Q: What is the starting design, and how does it sit?

A: It is an antibody Fv against the FeS assembly protein IscX.

Target: MSLKWVDVQEIAIQLAESHPEVNPLTVSFPKLRGLVMALPEFDDDPARSGEKVLEAIQTLWIEELD

Starting Fv: VH: QVQLVQSGAEVKKPGSSVKVSCKASGYTETNFWINWVRQAPGQGLEWIGQINLGSGNINYNAKFQGRVTITVDKSTTTAYMELSSLRSEDTAVYFCAGWTLDDDDQLVDYWGQGTTVTVSS VL: DIQMTQSPSSLSASVGDRVTITCKASQDIDDILAWYQQKPGKAPKFLIYYGTNLFWGVPDRFSGSGSGTDFTLTISSLQPEDFATYFCQQLWSGERTFGQGTKLEIK

Predicted complex (target, then binder):
């Protein structure tokens, strides 16, 4: 499956699965971008990760851990 | 440290093709995009397309789709941009460029030195 | 296509001046805009990404502002090495359109 920045829900699910040690409440946006870029199926350009998409991913990641 | 090294200058006749190479080294990411950008003499910049060196996935600017082919040789970590049916308007410096995250997760850009392509009869 | 319109096309200024360059997108591109500096005979270099964030090694006299359609690059106190051509680029759509450039020259 090819993930793009707009696939915020699936990204959040995969971050929760692959990074149980990372606290999404405190992760910085630079670090968050790095974690998404390293996902095996992620296939989008870091230049396309605006603040709104990163906020959505963070929010959904937090919700995934509830 | 990431380096992008491009092939040398080309002089071409109208109607022919040119293939410019961009060898990437020093990156550690599997998700590394090479972008192709050109600049005609005295003109601005124009984005042509990009390829992911790991996945081989490609995005083209629709303006060039049909005349441009971007490929990668993963064994040499070299991207190629081939432009066909050349016209005098294709005379430009062609750059490859990419970006990565450094050790502090800061975005850093890398550019090839540019390849001058001259199309003349 | 998303059109990117820079203003001014060229500008003469003195060392120490405050310089402002604007970029207007033909539609909303959120904050997905980059600014570049290009010196003659050289490849461009990123200055700012996402409208406001400085790339590694860029002096803090450079700043970016704006979102949506209207973006501004500011140089707070112009230095001799800042005389160059500046481009914006939208990274929202697949065309990744550049502005036409702003040439900054010594007065």
């Amino acid at each position: 499956m090819s993930l793009k920045w707009v696939d915020v829900q699936e990204i959040a699910i995969q971050l929760a699965e692959s990074h149980p040690e990372v606290n999404p409440l405190t992760v910085s946006f630079p670090k968050l971008r790095g974690l998404v870029m390293a996902l095996p199926e992620f296939d989008d350009d870091p230049a396309r990760s605006g603040e709104k998409v990163l906020e959505a991913i963070q929010t959904l990641w937090i919700e995934e851990l509830d | 440290q990431v380096q992008l090294v491009q092939s040398g200058a080309e002089v071409k006749k109208p109607g022919s093709s040119v293939k410019v190479s961009c060898k990437a080294s020093g990156y550690t990411e599997t998700n590394f995009w090479i972008n192709w950008v050109r600049q005609a003499p005295g003109q601005g910049l124009e984005w042509i397309g990009q390829i992911n060196l790991g996945s081989g996935n490609i995005n083209y600017n629709a303006k060039f789709q049909g005349r441009v082919t971007i490929t990668v040789d993963k064994s040499t970590t070299t991207a190629y941009m081939e432009l066909s049916s050349l016209r005098s308007e294709d005379t430009a410096v062609y750059f490859c460029a990419g970006w990565t995250l450094d050790d502090d997760d800061q975005l850093v850009d890398y550019w090839g030195q540019g390849t001058t392509v001259t199309v003349s009869s | 296509d998303i059109q990117m319109t820079q203003s001014p096309s060229s500008l003469s200024a003195s060392v120490g001046d405050r310089v402002t360059i604007t970029c207007k997108a033909s539609q909303d591109i959120d904050d997905i805009l980059a600014w570049y500096q290009q010196k003659p005979g050289k490849a461009p270099k990123f200055l700012i990404y996402y409208g406001t964030n400085l790339f590694w090694g860029v002096p803090d006299r450079f700043s970016g502002s704006g979102s949506g359609t209207d973006f501004t690059l500011t140089i707070s106190s112009l230095q001799p090495e800042d005389f160059a051509t500046y481009f914006c680029q939208q990274l929202w759509s697949g065309e990744r359109t550049f502005g036409q450039g702003t040439k900054l020259e010594i007065k």

Numbering is sequential along each chain. All structures and outcomes here are model predictions, not experimental results.

VH Trp33, Gln50 and Asn57 meet the target's acidic loop, Asp43 to Asp45, while CDR-H3 lies against its Pro30, Lys31, Arg33, Pro46 and Ala47. VL mainly covers the target's Asp45 to Lys52. This design is our first reference, the best so far, on which each step builds.

Q: Is VH p.Asp105Trp + VL p.Arg96Leu predicted to bind more strongly than the reference?

A: No, about equally, so the reference stays. In CDR-H3, Trp105 keeps the target's Pro30 and Lys31 and reaches Gly34. In CDR-L3, Leu96 gives up a salt bridge to the target's Asp45, but packs against its Arg48, where arginine put like charges together. Gains and losses may cancel.

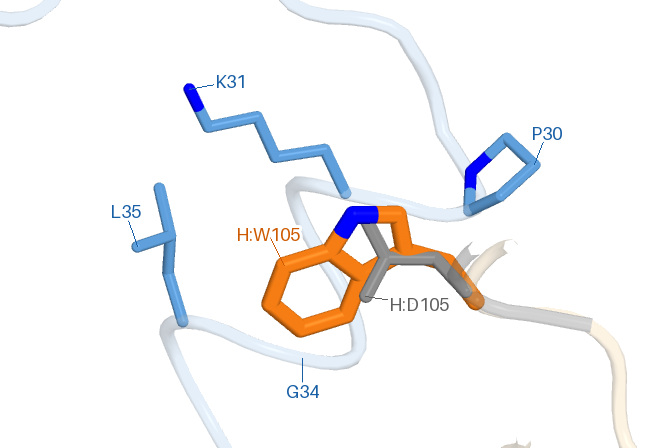
VH p.Asp105Trp near target Pro30, Lys31 and Gly34, with the old side chain gray, the new one orange and target residues blue. Dashes in these pictures mark polar contacts in a single prediction; only those that persist from model to model count as bonds in the text.

Q: With VH p.Trp99Leu + VL p.Arg96Tyr, does the modelled binder become less sticky?

A: No, far stickier, and this becomes the reference. Leu99 in CDR-H3 touches the target's Ala47 as tryptophan did, with less bulk. Tyr96 replaces the salt bridge to target Asp45 with a hydrogen bond and packs against Arg48. A neutral, polar ring plausibly suits these oppositely charged neighbours, though either mutation could account for the gain.

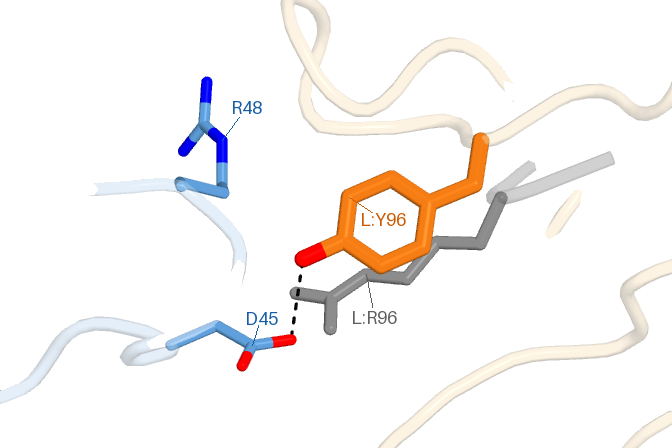
VL p.Arg96Tyr with target Asp45 and Arg48.

Q: Before I order VH p.Asn31Trp + VH p.Asn57His, is it expected to hurt binding?

A: Yes, predicted binding suffers. In CDR-H1, Trp31 trades a hydrogen bond to the target's Asp44 backbone and contact with Phe42 for packing on Met37 and Pro46. In CDR-H2, His57 touches target Asp43 without asparagine's hydrogen bond. Packing seems a poor substitute for these bonds.

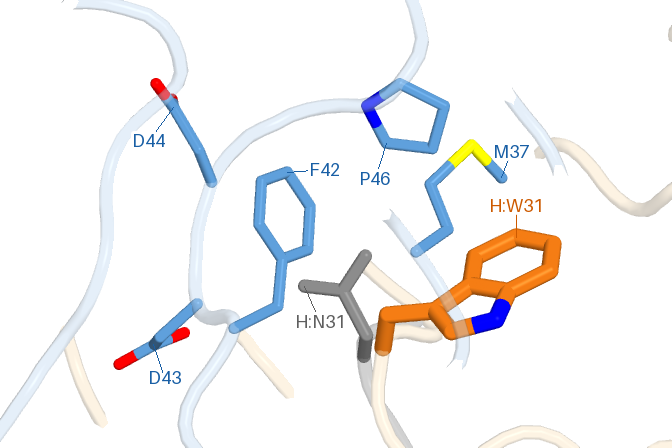
VH p.Asn31Trp near target Met37, Phe42, Asp44 and Pro46.

Q: What is the predicted effect of VL p.Leu91Ser on binding?

A: Improvement. This CDR-L3 position still touches the target's Ala47 and bonds to Arg48 through its own backbone, but serine adds a hydrogen bond to Ala47's backbone, which leucine's side chain cannot make. That probably helps, although VL Tyr50 also shifts toward target Arg33. Ser91 joins the reference.

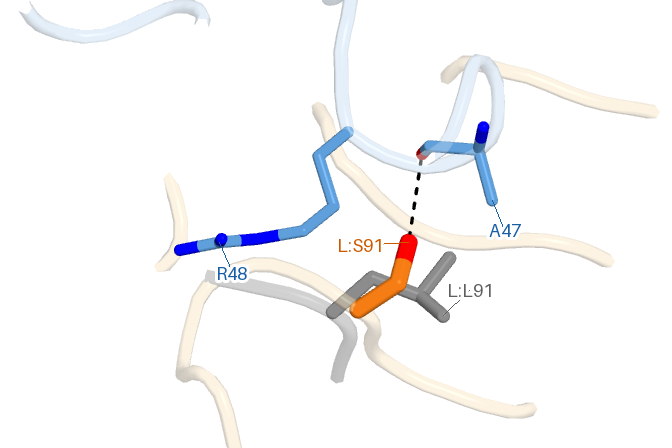
VL p.Leu91Ser with target Ala47 and Arg48.

Q: Is computed binding diminished with VH p.Asn52Tyr + VH p.Ser55Ile?

A: Yes, severely. Both original CDR-H2 residues hydrogen-bond to the target's Asp43. The variant cannot be placed reliably, so its contacts are unknown, but bulkier replacements could well disrupt the small polar cluster around that carboxylate.

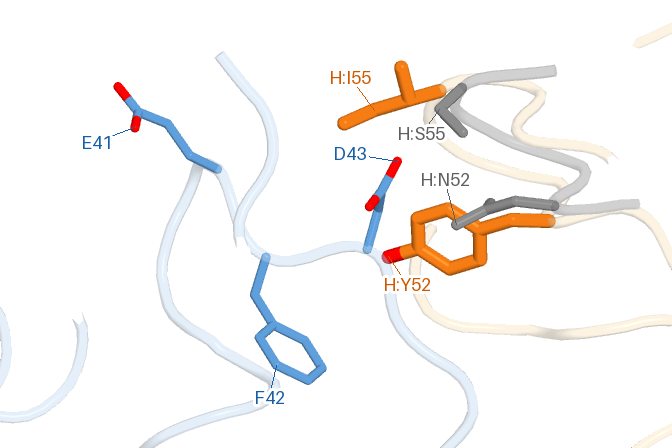
VH p.Asn52Tyr + VH p.Ser55Ile near target Glu41, Phe42 and Asp43.

Q: Is VH p.Trp33Tyr + VH p.Asp105Tyr a stronger predicted binder than the reference?

A: No, weaker. Trp33 in CDR-H1 covers the target's Asp43 to Asp45 and bonds to Asp44's backbone. Tyr33 still packs on Asp44 and Asp45 but bonds to Asp43 instead, while VH Asn57 loses its bond there. Tyr105 adds contact with target Gly34. The rearrangement at the acidic loop is a plausible, unisolated cause.

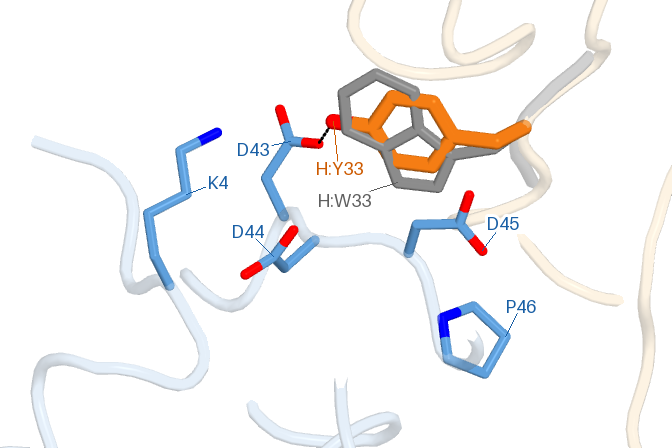
VH p.Trp33Tyr with target Asp43, Asp44 and Asp45.

Q: Does VH p.Trp33Ala + VH p.Ser55Asn make the binder less sticky in the model?

A: Yes, much less, and no dependable placement emerges. Alanine removes the broad ring lying along the target's acidic loop, and asparagine lengthens a side chain that already reaches target Asp43. Either could contribute.

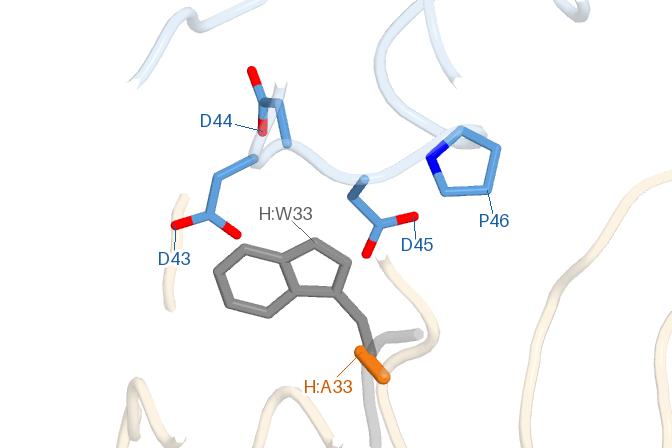
VH p.Trp33Ala near target Asp43 to Pro46.

Q: Suppose I order VH p.Asn57Thr + VL p.Tyr49Asp. Is binding predicted to suffer?

A: No, it improves, giving a new reference. Thr57 keeps the hydrogen bond to the target's Asp43. VL position 49, in the framework, goes from having no consistent contact to forming a salt bridge with target Arg33. That charge pairing may drive the gain, despite VL Tyr50 losing bonds to target Pro46 and Ser49, but neither mutation is tested alone.

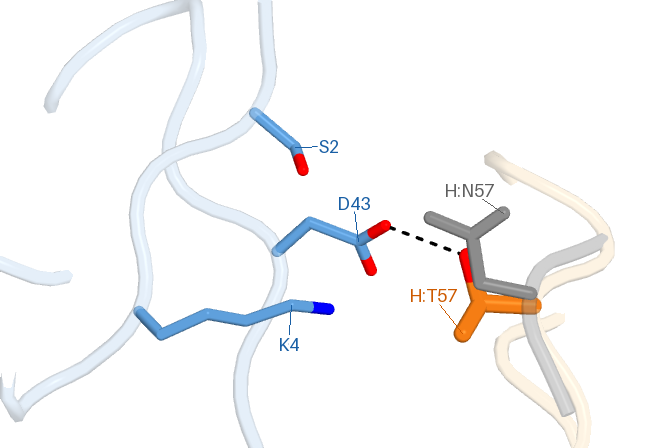
VH p.Asn57Thr with target Ser2, Lys4 and Asp43.

Q: Give me a verdict on the modelled binding consequence of VH p.Asn31Lys + VH p.Asp105Gly.

A: Decline. The longer Lys31 bonds to the backbone of the target's Met37 and Leu39 instead of Asp44. Gly105, lacking a side chain, only grazes target Pro30 and loses Lys31. Either change could loosen the fit.

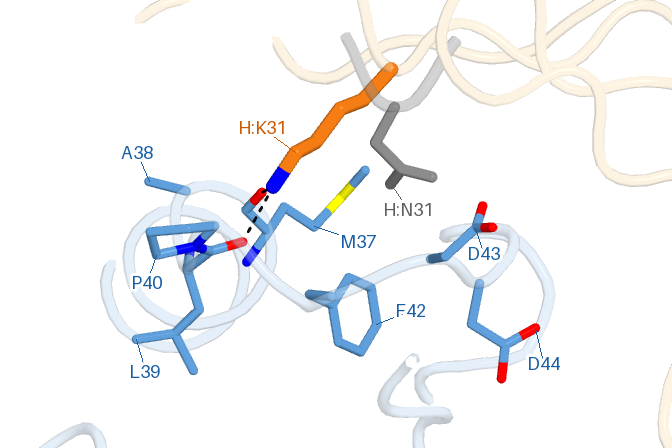
VH p.Asn31Lys near target Met37, Leu39 and Asp44.

Q: Does VL p.Gly94Ser + VL p.Glu95Pro diminish predicted binding?

A: No, it is essentially unchanged, and the reference stays. In CDR-L3, position 94 only brushes the target's Arg48 before and after, and position 95 has no lasting contact either way. Both appear peripheral.

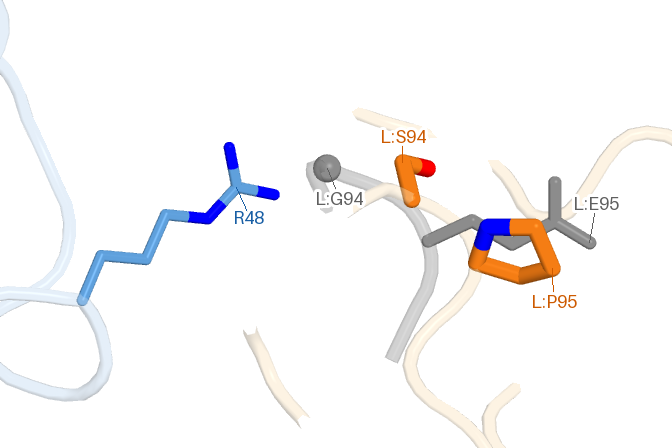
VL p.Gly94Ser + VL p.Glu95Pro near target Arg48.

Q: Is VL p.Ile32Val expected to bind more strongly than the reference?

A: No, it is about equivalent and is not carried forward. Both branched side chains pack from CDR-L1 against the target's Arg48, so isoleucine's extra carbon seems dispensable.

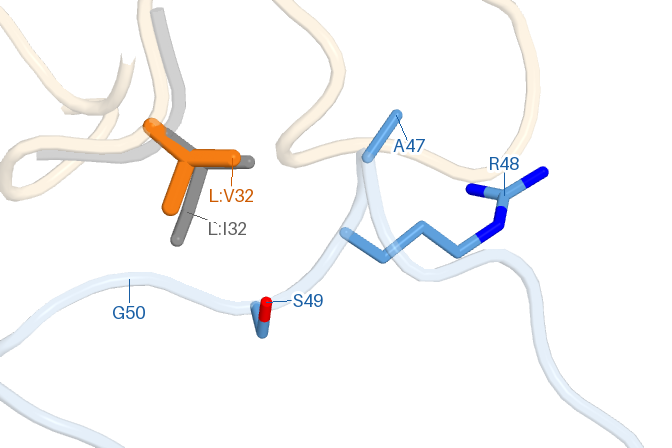
VL p.Ile32Val near target Ala47 to Gly50.

Q: With VH p.Asp105Leu, is the binder predicted to be less sticky?

A: Yes, less sticky. Leucine leaves the target's Pro30 and Lys31 and only skims Gly34, Leu35 and Ala38. Meanwhile VH Asn52, Ser55 and Thr57 all lose their hydrogen bonds to target Asp43. One mutation apparently shifts the whole pose, at a cost to a distant loop.

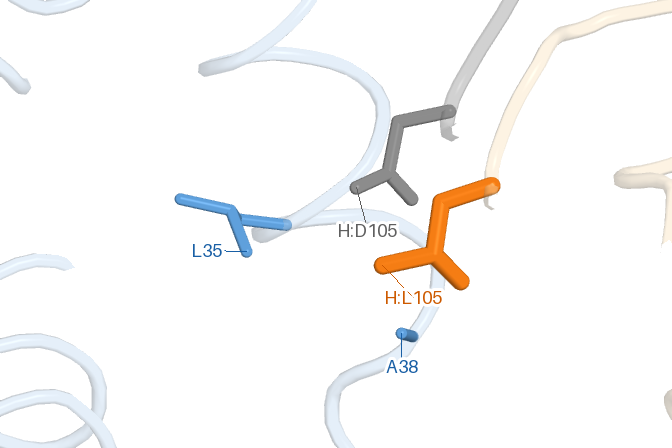
VH p.Asp105Leu near target Leu35 and Ala38, with the old binder laid onto the new pose.

Q: Before VH p.Asn31Lys + VH p.Leu101Thr goes on my order sheet, does it hurt computed binding?

A: Yes, it does. Lys31 again gives up the target's Asp44, bonding to the backbone of Met37, Leu39 and Phe42. In CDR-H3, the smaller Thr101 keeps leucine's contact with target Met37 but loses Arg33. Extra hydrogen bonds evidently don't guarantee a better prediction.

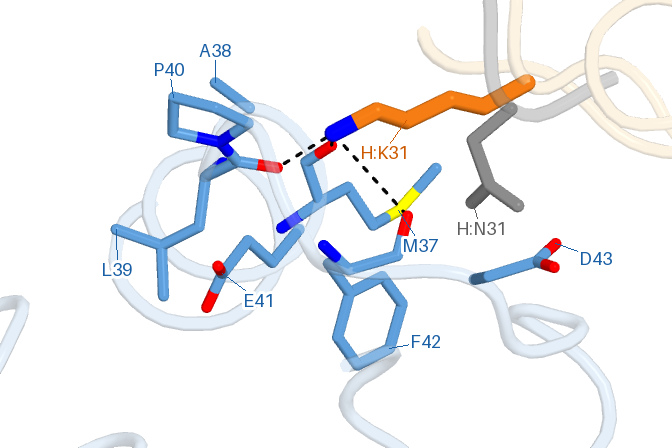
VH p.Asn31Lys near target Met37, Leu39 and Phe42.

Q: What is predicted for binding with VH p.Gln50Arg + VL p.Trp92Asp?

A: Decline, and a large one. In CDR-H2, Arg50 turns a hydrogen bond with the target's Asp45 into a salt bridge. In CDR-L3, Asp92 keeps tryptophan's backbone bond to target Arg48, though VL Tyr96 stops packing against that arginine. These contacts don't explain so large a drop; confining new charges at the interface may be costly.

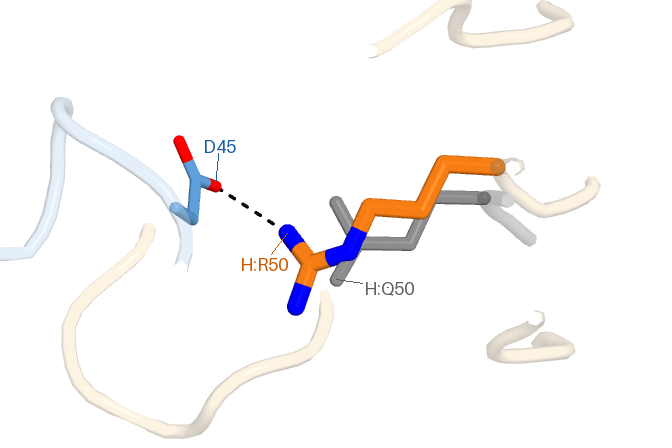
VH p.Gln50Arg with target Asp45.

Q: Is modelled binding diminished with VH p.Leu101Ile + VH p.Asp105Trp?

A: No, it is about the same, so the reference stays. Ile101 preserves packing on the target's Arg33 and Met37, and Trp105 keeps Pro30 and Lys31 while adding Gly34. VL Ser91 and Trp92 lose their backbone bonds to target Arg48, perhaps offsetting the added packing.

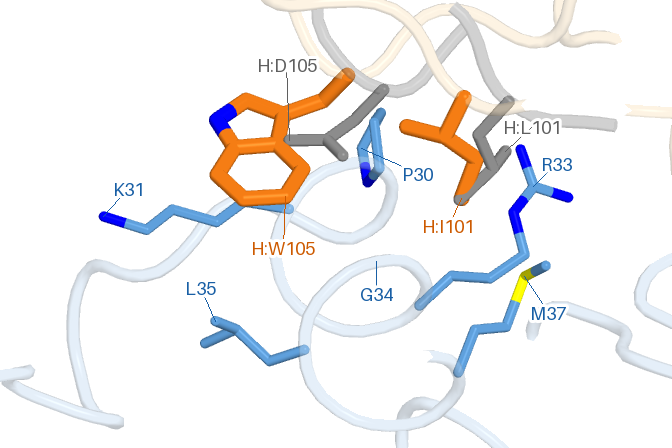
VH p.Leu101Ile + VH p.Asp105Trp near target Pro30, Lys31, Arg33, Gly34 and Met37.

Q: Which design comes out best overall?

A: The one carrying VH p.Asn57Thr + VH p.Trp99Leu + VL p.Tyr49Asp + VL p.Leu91Ser + VL p.Arg96Tyr. It is predicted to bind far better than the start, with a confidently modelled interface.

Final Fv: VH: QVQLVQSGAEVKKPGSSVKVSCKASGYTETNFWINWVRQAPGQGLEWIGQINLGSGTINYNAKFQGRVTITVDKSTTTAYMELSSLRSEDTAVYFCAGLTLDDDDQLVDYWGQGTTVTVSS VL: DIQMTQSPSSLSASVGDRVTITCKASQDIDDILAWYQQKPGKAPKFLIDYGTNLFWGVPDRFSGSGSGTDFTLTISSLQPEDFATYFCQQSWSGEYTFGQGTKLEIK

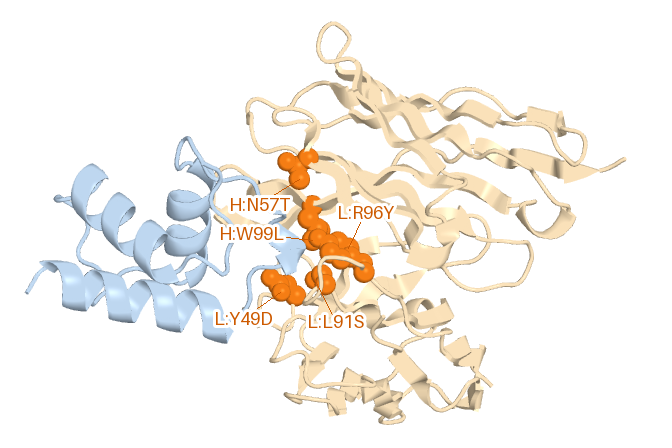
The final complex, with the target pale blue, the binder pale orange and side chains that differ from the start as orange spheres.

Q: So what does this target want from a binder?

A: At the target's acidic loop, the predictions favor neutral hydrogen-bonding side chains: VH Asn52, Ser55 and Thr57 around Asp43, VH Asn31 at Asp44's backbone, and VH Gln50 and VL Tyr96 at Asp45, with VH Trp33 lying along all three. At the target's Ala47 and Arg48, they favor a small hydroxyl at VL 91 and packing from VH Leu99, VL Tyr96 and isoleucine or valine at VL 32.

On the target's helical face, they favor VL Asp49 opposite Arg33, leucine or isoleucine at VH 101 against Arg33 and Met37, and a VH 105 side chain that stays on Pro30 and Lys31.

They disfavor leucine at VH 105. With less certainty, since these mutations come in pairs, they also argue against shrinking VH Trp33, enlarging VH 31 or the CDR-H2 residues around target Asp43, and offering arginine to target Asp45 just because the charges match.